# Nanobody mutations at the interface with TusB

The target is the sulfur relay protein TusB from Gammaproteobacteria.

Target sequence: MLHIISISSGHEVLFERIARGDVLLFIESAVLCLHKNSQAAQAILANNQQFEFHALQADLLARGLTADKIISGINIVDYQGFVTLTLTHKVIKTWS

Starting nanobody, numbered sequentially along the chain: QVQLQESGGGLVQAGGSLRLSCAASGRTISPYDMGWYRQAPGKEREFVATIDYDGSTDYADSVKGRFTISRDNAKNTVYLQMNSLKPEDTAVYYCAAIFYYSDRSGLRDPAIWAYWGQGTQVTVSS

Modelled complex:
């Protein structure tokens, strides 16, 4: 299942409600949660083994977040990668 | 997430060969770009080779013609065949993965890789 994440908080509750092996794509301002120094990044790191994490490159670049400033375990995808994720997953949920 | 485990390292004489394996688990590697990096003591992690999801390869100049990266998606494994080994090739070799990264020139940047293995030691004696 693909989850598109634009929320900036409540990620721990979200992680308890979704299935192991689910794919999460962070978009818009939610990509700020992936900054090494962010409080939200700790919840994401604690769940690295359960989920696959992606972030939209355009939204990272718009906010000055180069690959070296975000936590490990994040797949950076461009718009084509985003389209590929949406086409290869039968069930998609947006969290906004 | 993708979990990576390298194997096949060891001690080999200069001019010899080794084949490293990177076994992936958790997900199939078919939509992933894969890479090999190495780190010698006191040095930064250095790009060695990449193979993208469609099989296109890139190599560091120092290993071109001697090393060959390959992938076997059916076995969920990536290989590094290392021929004509030199003492300068002595390092810990790391496997890395990232999903569908379209900027091929960016694959040489170690910061973009999402997943890393634990490493395997390669030692080349004279």
């Amino acid at each position: 299942m693909l989850h598109i994440i634009s929320i900036s908080s409540g990620h721990e509750v979200l992680f308890e409600r979704i299935a192991r092996g689910d794919v999460l794509l962070f978009i818009e301002s939610a990509v700020l949660c992936l900054h090494k120094n962010s409080q939200a990044a700790q919840a994401i790191l604690a769940n690295n083994q359960q989920f696959e994490f992606h972030a939209l490159q355009a939204d990272l670049l718009a906010r000055g977040l180069t690959a070296d400033k975000i936590i490990s375990g994040i797949n950076i995808v461009d718009y084509q990668g985003f389209v590929t994720l949406t086409l290869t997953h039968k069930v998609i949920k947006t969290w906004s | 997430q993708v979990q990576l485990q390298e194997s096949g390292g060891g001690l080999v004489q200069a001019g010899g060969s080794l084949r490293l394996s990177c076994a992936a688990s958790g997900r199939t590697i078919s939509p992933y770009d894969m890479g090999w990096y190495r780190q010698a003591p006191g040095k930064e992690r250095e790009f060695v080779a990449t193979i993208d999801y469609d099989g296109s390869t890139d190599y560091a100049d120092s290993v071109k013609g001697r090393f060959t990266i390959s992938r076997d998606n059916a076995k969920n494994t990536v290989y590094l065949q290392m021929n004509s080994l030199k003492p300068e090739d002595t390092a810990v070799y790391y496997c890395a993965a990232i999903f569908y990264y379209s900027d091929r020139s960016g694959l040489r940047d170690p910061a973009i890789w999402a997943y890393w293995g634990q490493g395997t030691q390669v030692t080349v004696s004279s």

All structures and effects on binding are computed estimates, and none has been tested experimentally.

## CDR1 and CDR3 around target Glu52 and Asn75

The binder carrying Tyr32 to His in CDR1 and Tyr115 to Gln in CDR3 is predicted to bind far less well than the starting design, which serves as the template until a mutant improves on it. In the template, Tyr32 hydrogen bonds to target Glu52, while Tyr115 rests against target Gly73 and Asn75 and hydrogen bonds to the latter. The mutant has no reliable binding position, possibly because the shorter side chains cannot reach these partners.

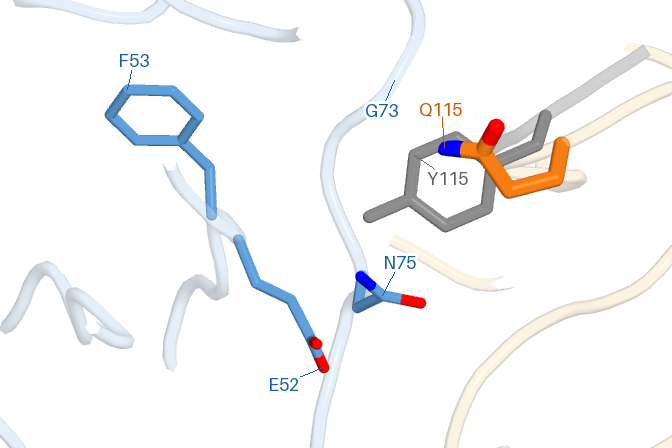
Tyr115 to Gln beside target Glu52, Phe53, Gly73 and Asn75, with the old side chain gray, the new one orange and target residues blue. In every panel, a dashed line is a polar contact in that particular model; the discussion ignores those that don't recur across predictions.

The Tyr115 to Thr mutant looks like a step backward in the predictions. Threonine keeps none of the tyrosine's contacts with target Gly73 and Asn75, probably because its hydroxyl sits too close to the backbone. A new hydrogen bond from binder Gln1 to the backbone of target Gly73 does not compensate.

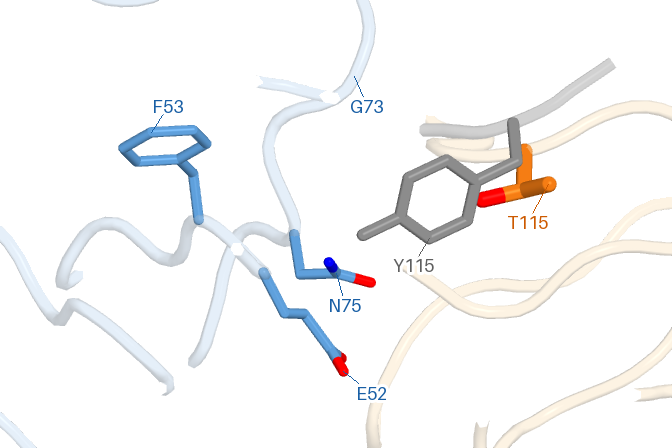
Tyr115 to Thr beside target Glu52, Phe53, Gly73 and Asn75.

Adding Phe99 to His and Ala114 to Ser, both in CDR3, is expected to make binding much weaker. Binder Phe99 lies against target His54, Asn75, Val77 and Leu85, and Ala114 against target Gly73, Ile74 and Asn75. The mutant cannot be placed with confidence. Both replacements are more polar, which may suit these partly hydrophobic surfaces poorly.

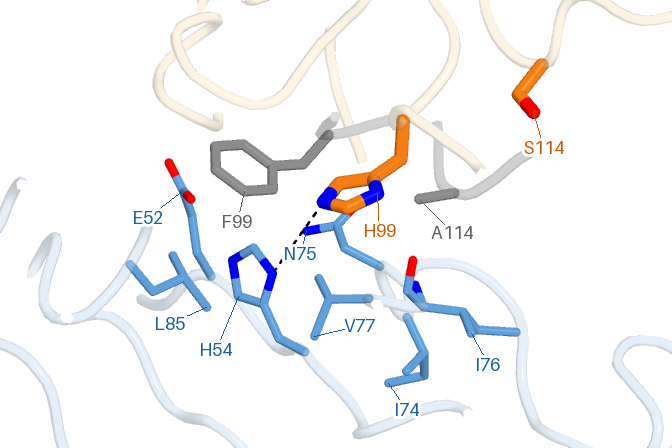
Phe99 to His and Ala114 to Ser with target His54, Ile74, Asn75, Val77 and Leu85.

With Tyr32 to Asn and the CDR3 mutation Ile98 to Gln, the binder falls far short of the template in predicted binding. Ile98 only grazes target Asn75 and Ile76, whereas Tyr32 supplies a hydrogen bond to target Glu52. Loss of that bond is a plausible cause, but no dependable complex emerges and the two effects cannot be separated.

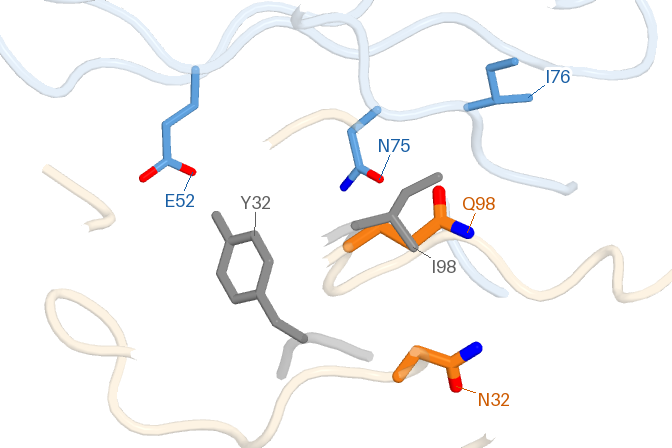
Ile98 to Gln and Tyr32 to Asn near target Glu52, Asn75 and Ile76.

## CDR3 against the target's strands and helices

The mutant combining Phe99 to Met and Tyr100 to Phe looks like a large computed setback. Methionine replaces the rigid ring at target His54, Val77 and Leu85 with a flexible chain, and phenylalanine removes the hydroxyl from a residue that touches target Gly81. The resulting arrangement is too uncertain to show which change matters.

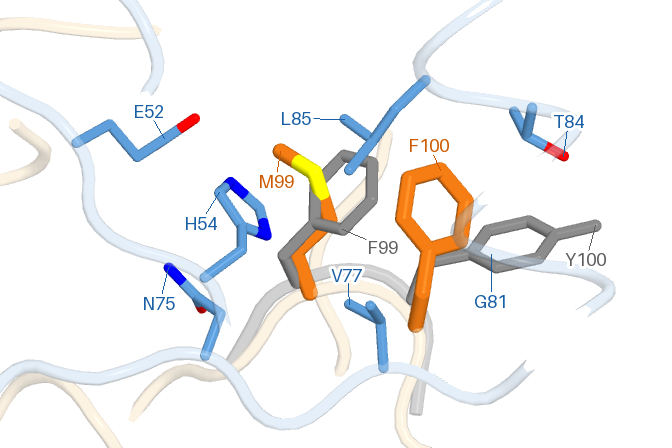
Phe99 to Met and Tyr100 to Phe with target His54, Val77, Gly81, Thr84 and Leu85.

Changing Ala114 to Tyr is expected to weaken binding sharply. The alanine sits close against target Gly73, Ile74 and Asn75, with a hydrogen bond joining its backbone to that of Gly73. The mutant finds no convincing fit, suggesting that this close approach leaves little room for a large ring.

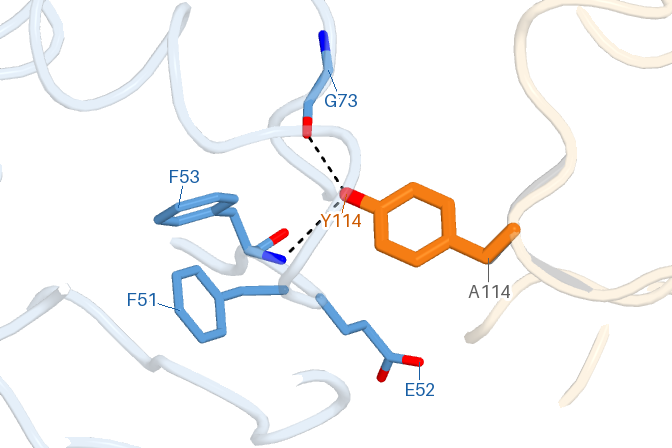
Ala114 to Tyr near target Phe51, Glu52, Phe53 and Gly73, with the old binder overlaid on the new pose.

The binder carrying Tyr100 to Leu outperforms the template in predicted binding. Where tyrosine touches target Gly81, leucine settles against Thr84, one turn along the same helix. Its compact, branched side chain may fit better beside the threonine's methyl group. Although binder Ala114 loses contact with target Ile74, this mutant becomes the template.

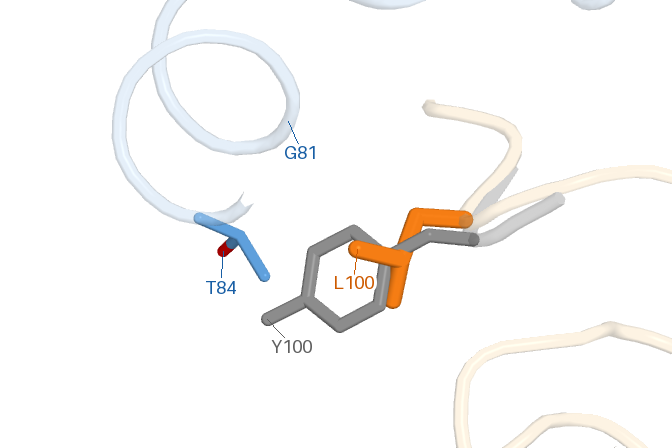
Tyr100 to Leu beside target Gly81 and Thr84.

## CDR1 and CDR3 at charged and hydrophobic sites

The mutant with Tyr32 to Arg and, in CDR3, Tyr101 to Val looks much worse in the model. The tyrosines provide a hydrogen bond to target Glu52 and packing against target Ile76, respectively. Arginine could in principle pair with the glutamate, but no trustworthy pose supports this, and valine may be too short to replace the ring.

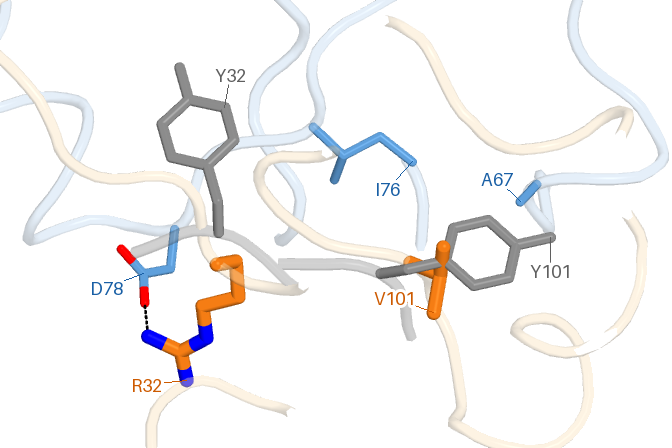
Tyr101 to Val and Tyr32 to Arg with target Ala67, Ile76 and Asp78, the old binder overlaid on the new pose.

Introducing Arg27 to Asp in CDR1 together with Tyr115 to Ser is predicted to make binding far weaker. Binder Arg27 forms a salt bridge with target Glu52 and a hydrogen bond to the backbone of target Gly21. Aspartate would probably repel Glu52, while serine lacks the reach of Tyr115 toward target Asn75. The mutant's placement is unreliable, so both explanations remain inferences.

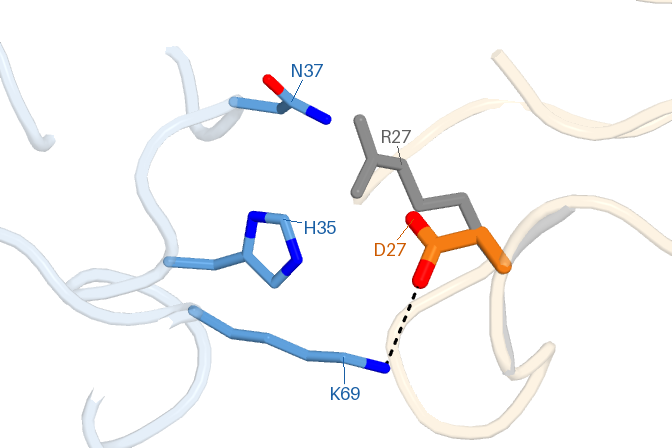
Arg27 to Asp with target His35, Asn37 and Lys69, the old binder overlaid on the new pose.

A binder bearing Phe99 to Gly and Leu100 to Asp greatly underperforms the template in modeled binding. Glycine removes the ring that covers target His54, Val77 and Leu85, and aspartate puts a charge where leucine meets target Thr84. No well-defined complex results, consistent with a need for nonpolar bulk in this part of CDR3.

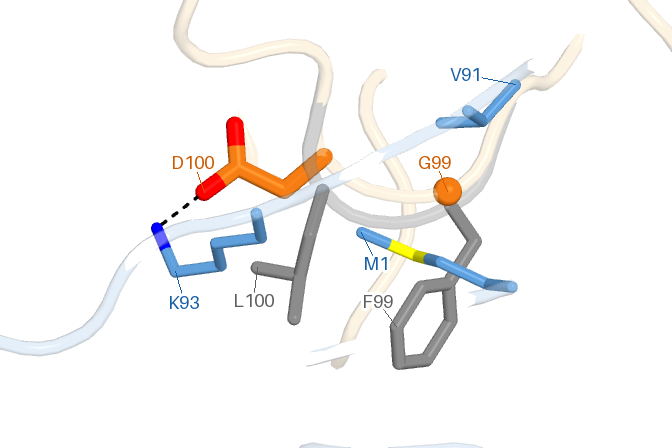
Phe99 to Gly and Leu100 to Asp with target Met1, Val91 and Lys93, the old binder overlaid on the new pose.

## CDR3 near target Asn75 and Asp68

The Ile98 to His mutant looks like a loss in predicted affinity. Histidine packs against target Asn75 and Ile76, which isoleucine only brushes, and hydrogen bonds to the Ile76 backbone. However, the backbone bond between binder Ala114 and target Gly73 disappears. The local gain may come at the expense of the fit elsewhere in the loop.

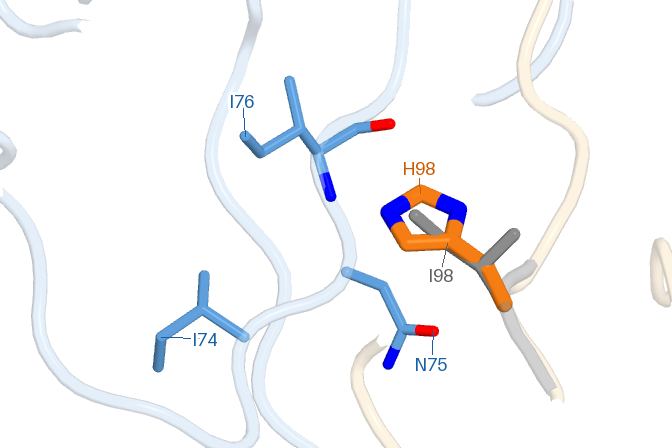
Ile98 to His beside target Ile74, Asn75 and Ile76.

Changing Phe99 to Tyr is expected to leave binding about the same. Tyrosine keeps the packing against target His54, Asn75, Val77 and Leu85, as well as the backbone hydrogen bond to Asn75. The shared ring appears to do the work, with the hydroxyl adding no bond to the target. The template retains phenylalanine.

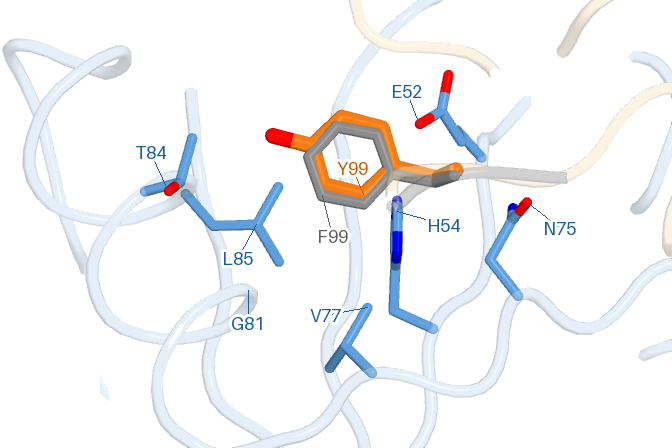
Phe99 to Tyr with target His54, Asn75, Val77 and Leu85.

The binder with Ala111 to Glu and Ile112 to Tyr, both in CDR3, is predicted to bind far less well than the template. Ala111 rests against target Asp68, whereas glutamate only skims target Lys36, Ala67 and Asp68. Tyr112 preserves the isoleucine's contact with Ala67. Repulsion between the new glutamate and Asp68 is plausible, although the bulkier tyrosine could also contribute.

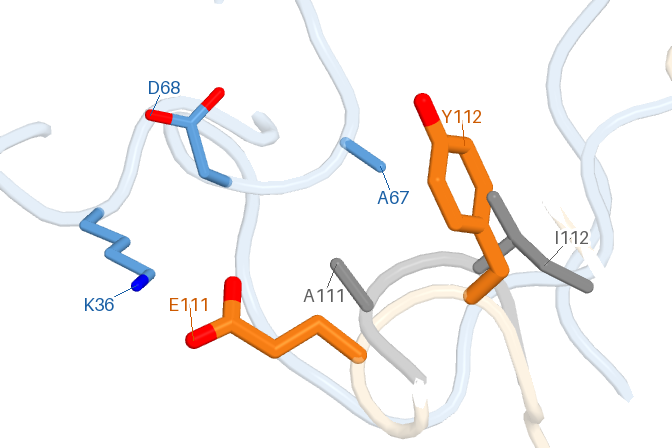
Ala111 to Glu and Ile112 to Tyr near target Lys36, Ala67 and Asp68.

Tyr115 to Thr, now in the template containing Leu100, again looks like a step backward in the predictions. The residue's packing and hydrogen bond with target Asn75 vanish, as does the backbone bond from binder Ala114 to target Gly73. Binder Gln1 gains hydrogen bonds to the backbones of target Phe51 and Gly73, but these framework contacts seem an inadequate substitute.

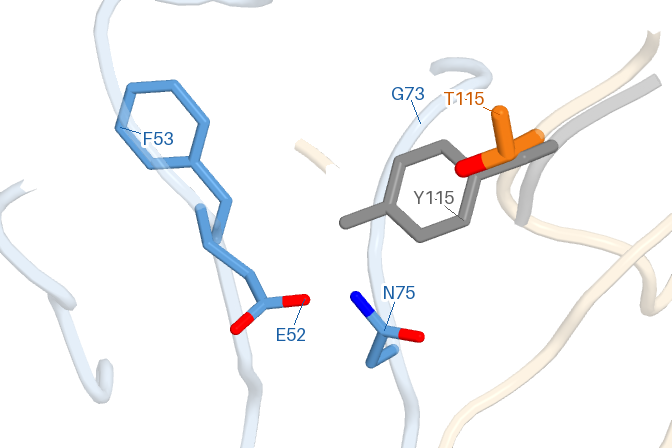
Tyr115 to Thr with target Glu52, Phe53, Gly73 and Asn75.

## The loops facing target Asn75 through Thr88

Adding Phe99 to Trp and Ser102 to Gly in CDR3 is predicted to make binding tighter. Tryptophan keeps the phenylalanine's contacts and extends to target Gly81 and Thr84, while glycine retains only a slight touch where serine meets target Asp78. Broader coverage by the indole ring is a likely benefit, though glycine's flexibility may also help. Both mutations enter the template.

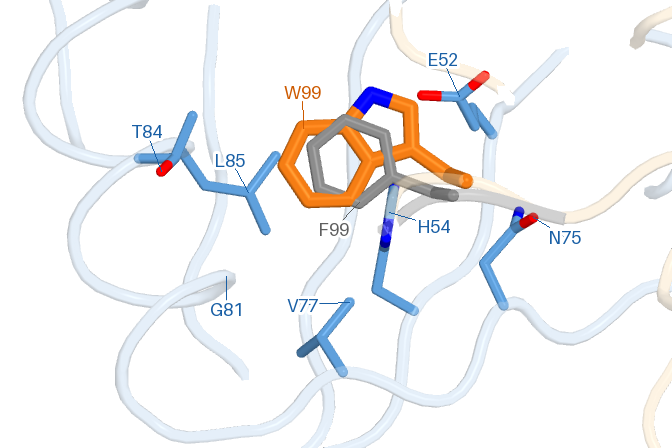
Phe99 to Trp with target His54, Asn75, Val77, Gly81, Thr84 and Leu85.

The binder carrying Pro31 to Asn in CDR1 and Tyr101 to Leu surpasses the template in computed binding. Asparagine lightly touches target Thr84 and Thr88, where proline has no stable contact, and the packing of residue 101 shifts from target Ile76 to Asp78. Elsewhere, binder Tyr32 gains packing against target Glu52, Tyr53 in CDR2 hydrogen bonds to target Gln80, and Trp99 hydrogen bonds to the backbone of target Gly81. Binder Ile112 and Ala114 lose their packing against target Ala67 and Gly73, respectively. These scattered changes suggest that the loops resettle together, and both mutations are carried forward.

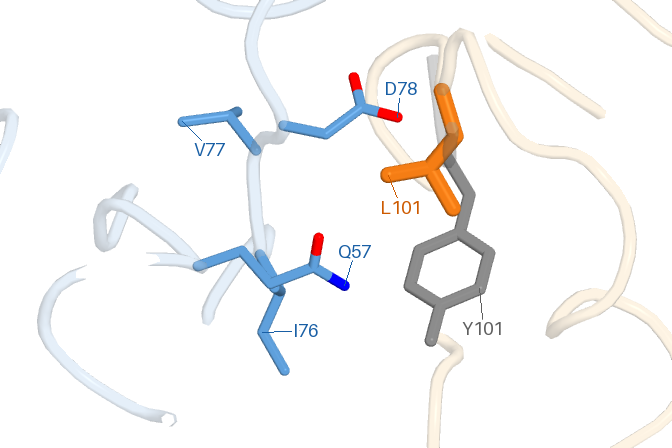
Tyr101 to Leu near target Gln57, Ile76, Val77 and Asp78.

The Trp99 to Ser mutant looks like a severe loss in predicted affinity. Tryptophan spans target His54, Asn75, Val77, Gly81, Thr84 and Leu85. A small polar side chain presumably cannot cover this patch, and the mutant has no credible docked position.

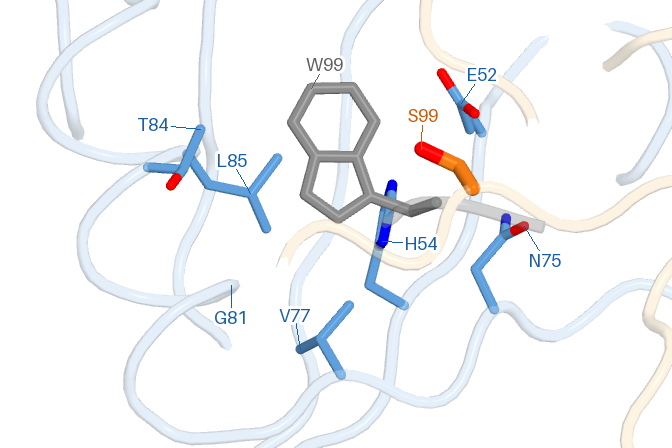
Trp99 to Ser with target His54, Asn75, Val77, Gly81, Thr84 and Leu85.

Introducing Ile112 to Trp and Tyr115 to Leu is expected to weaken binding greatly. In this template, Ile112 lies against target Ile76, and Tyr115 hydrogen bonds to target Glu52 and Asn75. A leucine side chain cannot form those bonds and tryptophan may crowd its site, but the modeled complex is too uncertain to confirm either.

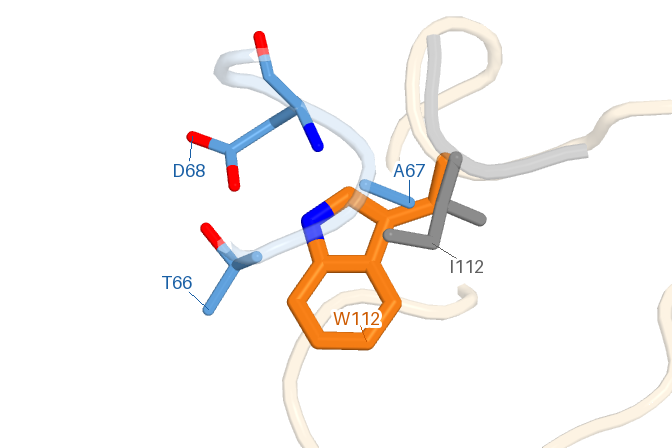
Ile112 to Trp near target Thr66, Ala67 and Asp68, with the old binder overlaid on the new pose.

The binder with the reversion Trp99 to Phe falls far below the template in predicted binding. Phenylalanine touches the same target residues but lacks the indole NH, and the hydrogen bond to the Gly81 backbone is lost. Binder Tyr32 also loses packing against target Glu52, while binder Leu101 and Asp103 lose their packing and backbone hydrogen bond, respectively, with target Asp78. Renewed contact between binder Ala114 and target Gly73 does not offset this. The single change suggests that, in this background, tryptophan helps hold the surrounding interface in position.

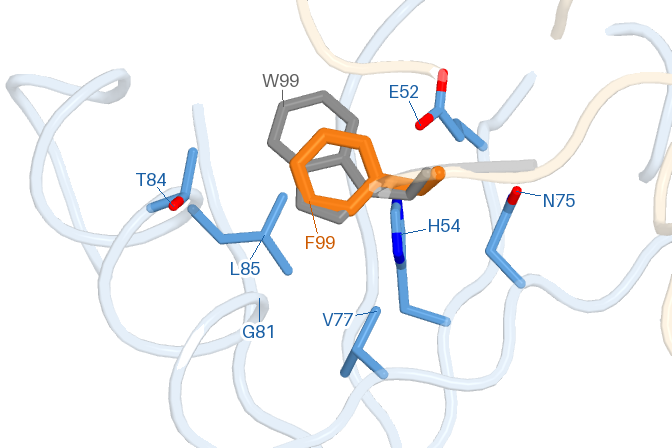
Trp99 to Phe with target Glu52, His54, Asn75, Val77, Gly81, Thr84 and Leu85.

## The interface as a whole

The best design carries Pro31 to Asn, Phe99 to Trp, Tyr100 to Leu, Tyr101 to Leu and Ser102 to Gly. Its interface is modeled with confidence, and its predicted binding is far better than that of the starting nanobody.

Final sequence: QVQLQESGGGLVQAGGSLRLSCAASGRTISNYDMGWYRQAPGKEREFVATIDYDGSTDYADSVKGRFTISRDNAKNTVYLQMNSLKPEDTAVYYCAAIWLLGDRSGLRDPAIWAYWGQGTQVTVSS

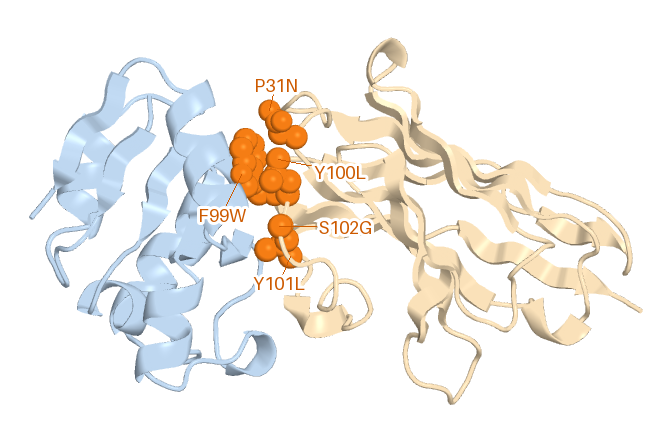
The whole final complex, with the target pale blue, the binder pale orange and side chains that differ from the start as orange spheres.

The predictions favor a large aromatic residue at binder position 99, covering the target patch around His54, Val77 and Leu85. Tryptophan suits it best among the residues tried and can also hydrogen bond to the backbone of target Gly81. Leucine is preferred over tyrosine at position 100, against target Thr84. Binder Leu101 and Gly102, beside target Asp78, and Asn31 in CDR1 belong to favorable pairs, although their individual contributions are unresolved.

Around this core, the predictions favor keeping long polar side chains: binder Arg27 and Tyr32 for target Glu52, and Tyr115 for target Glu52 and Asn75. Of these, only Tyr115 is supported by a single mutation. The changes they disfavor are small or nonaromatic residues at binder position 99, a shorter side chain at 115, a bulky ring at 114 and histidine at 98. Acidic residues at 27, 100 and 111 also appear best avoided, though each is seen only alongside another mutation.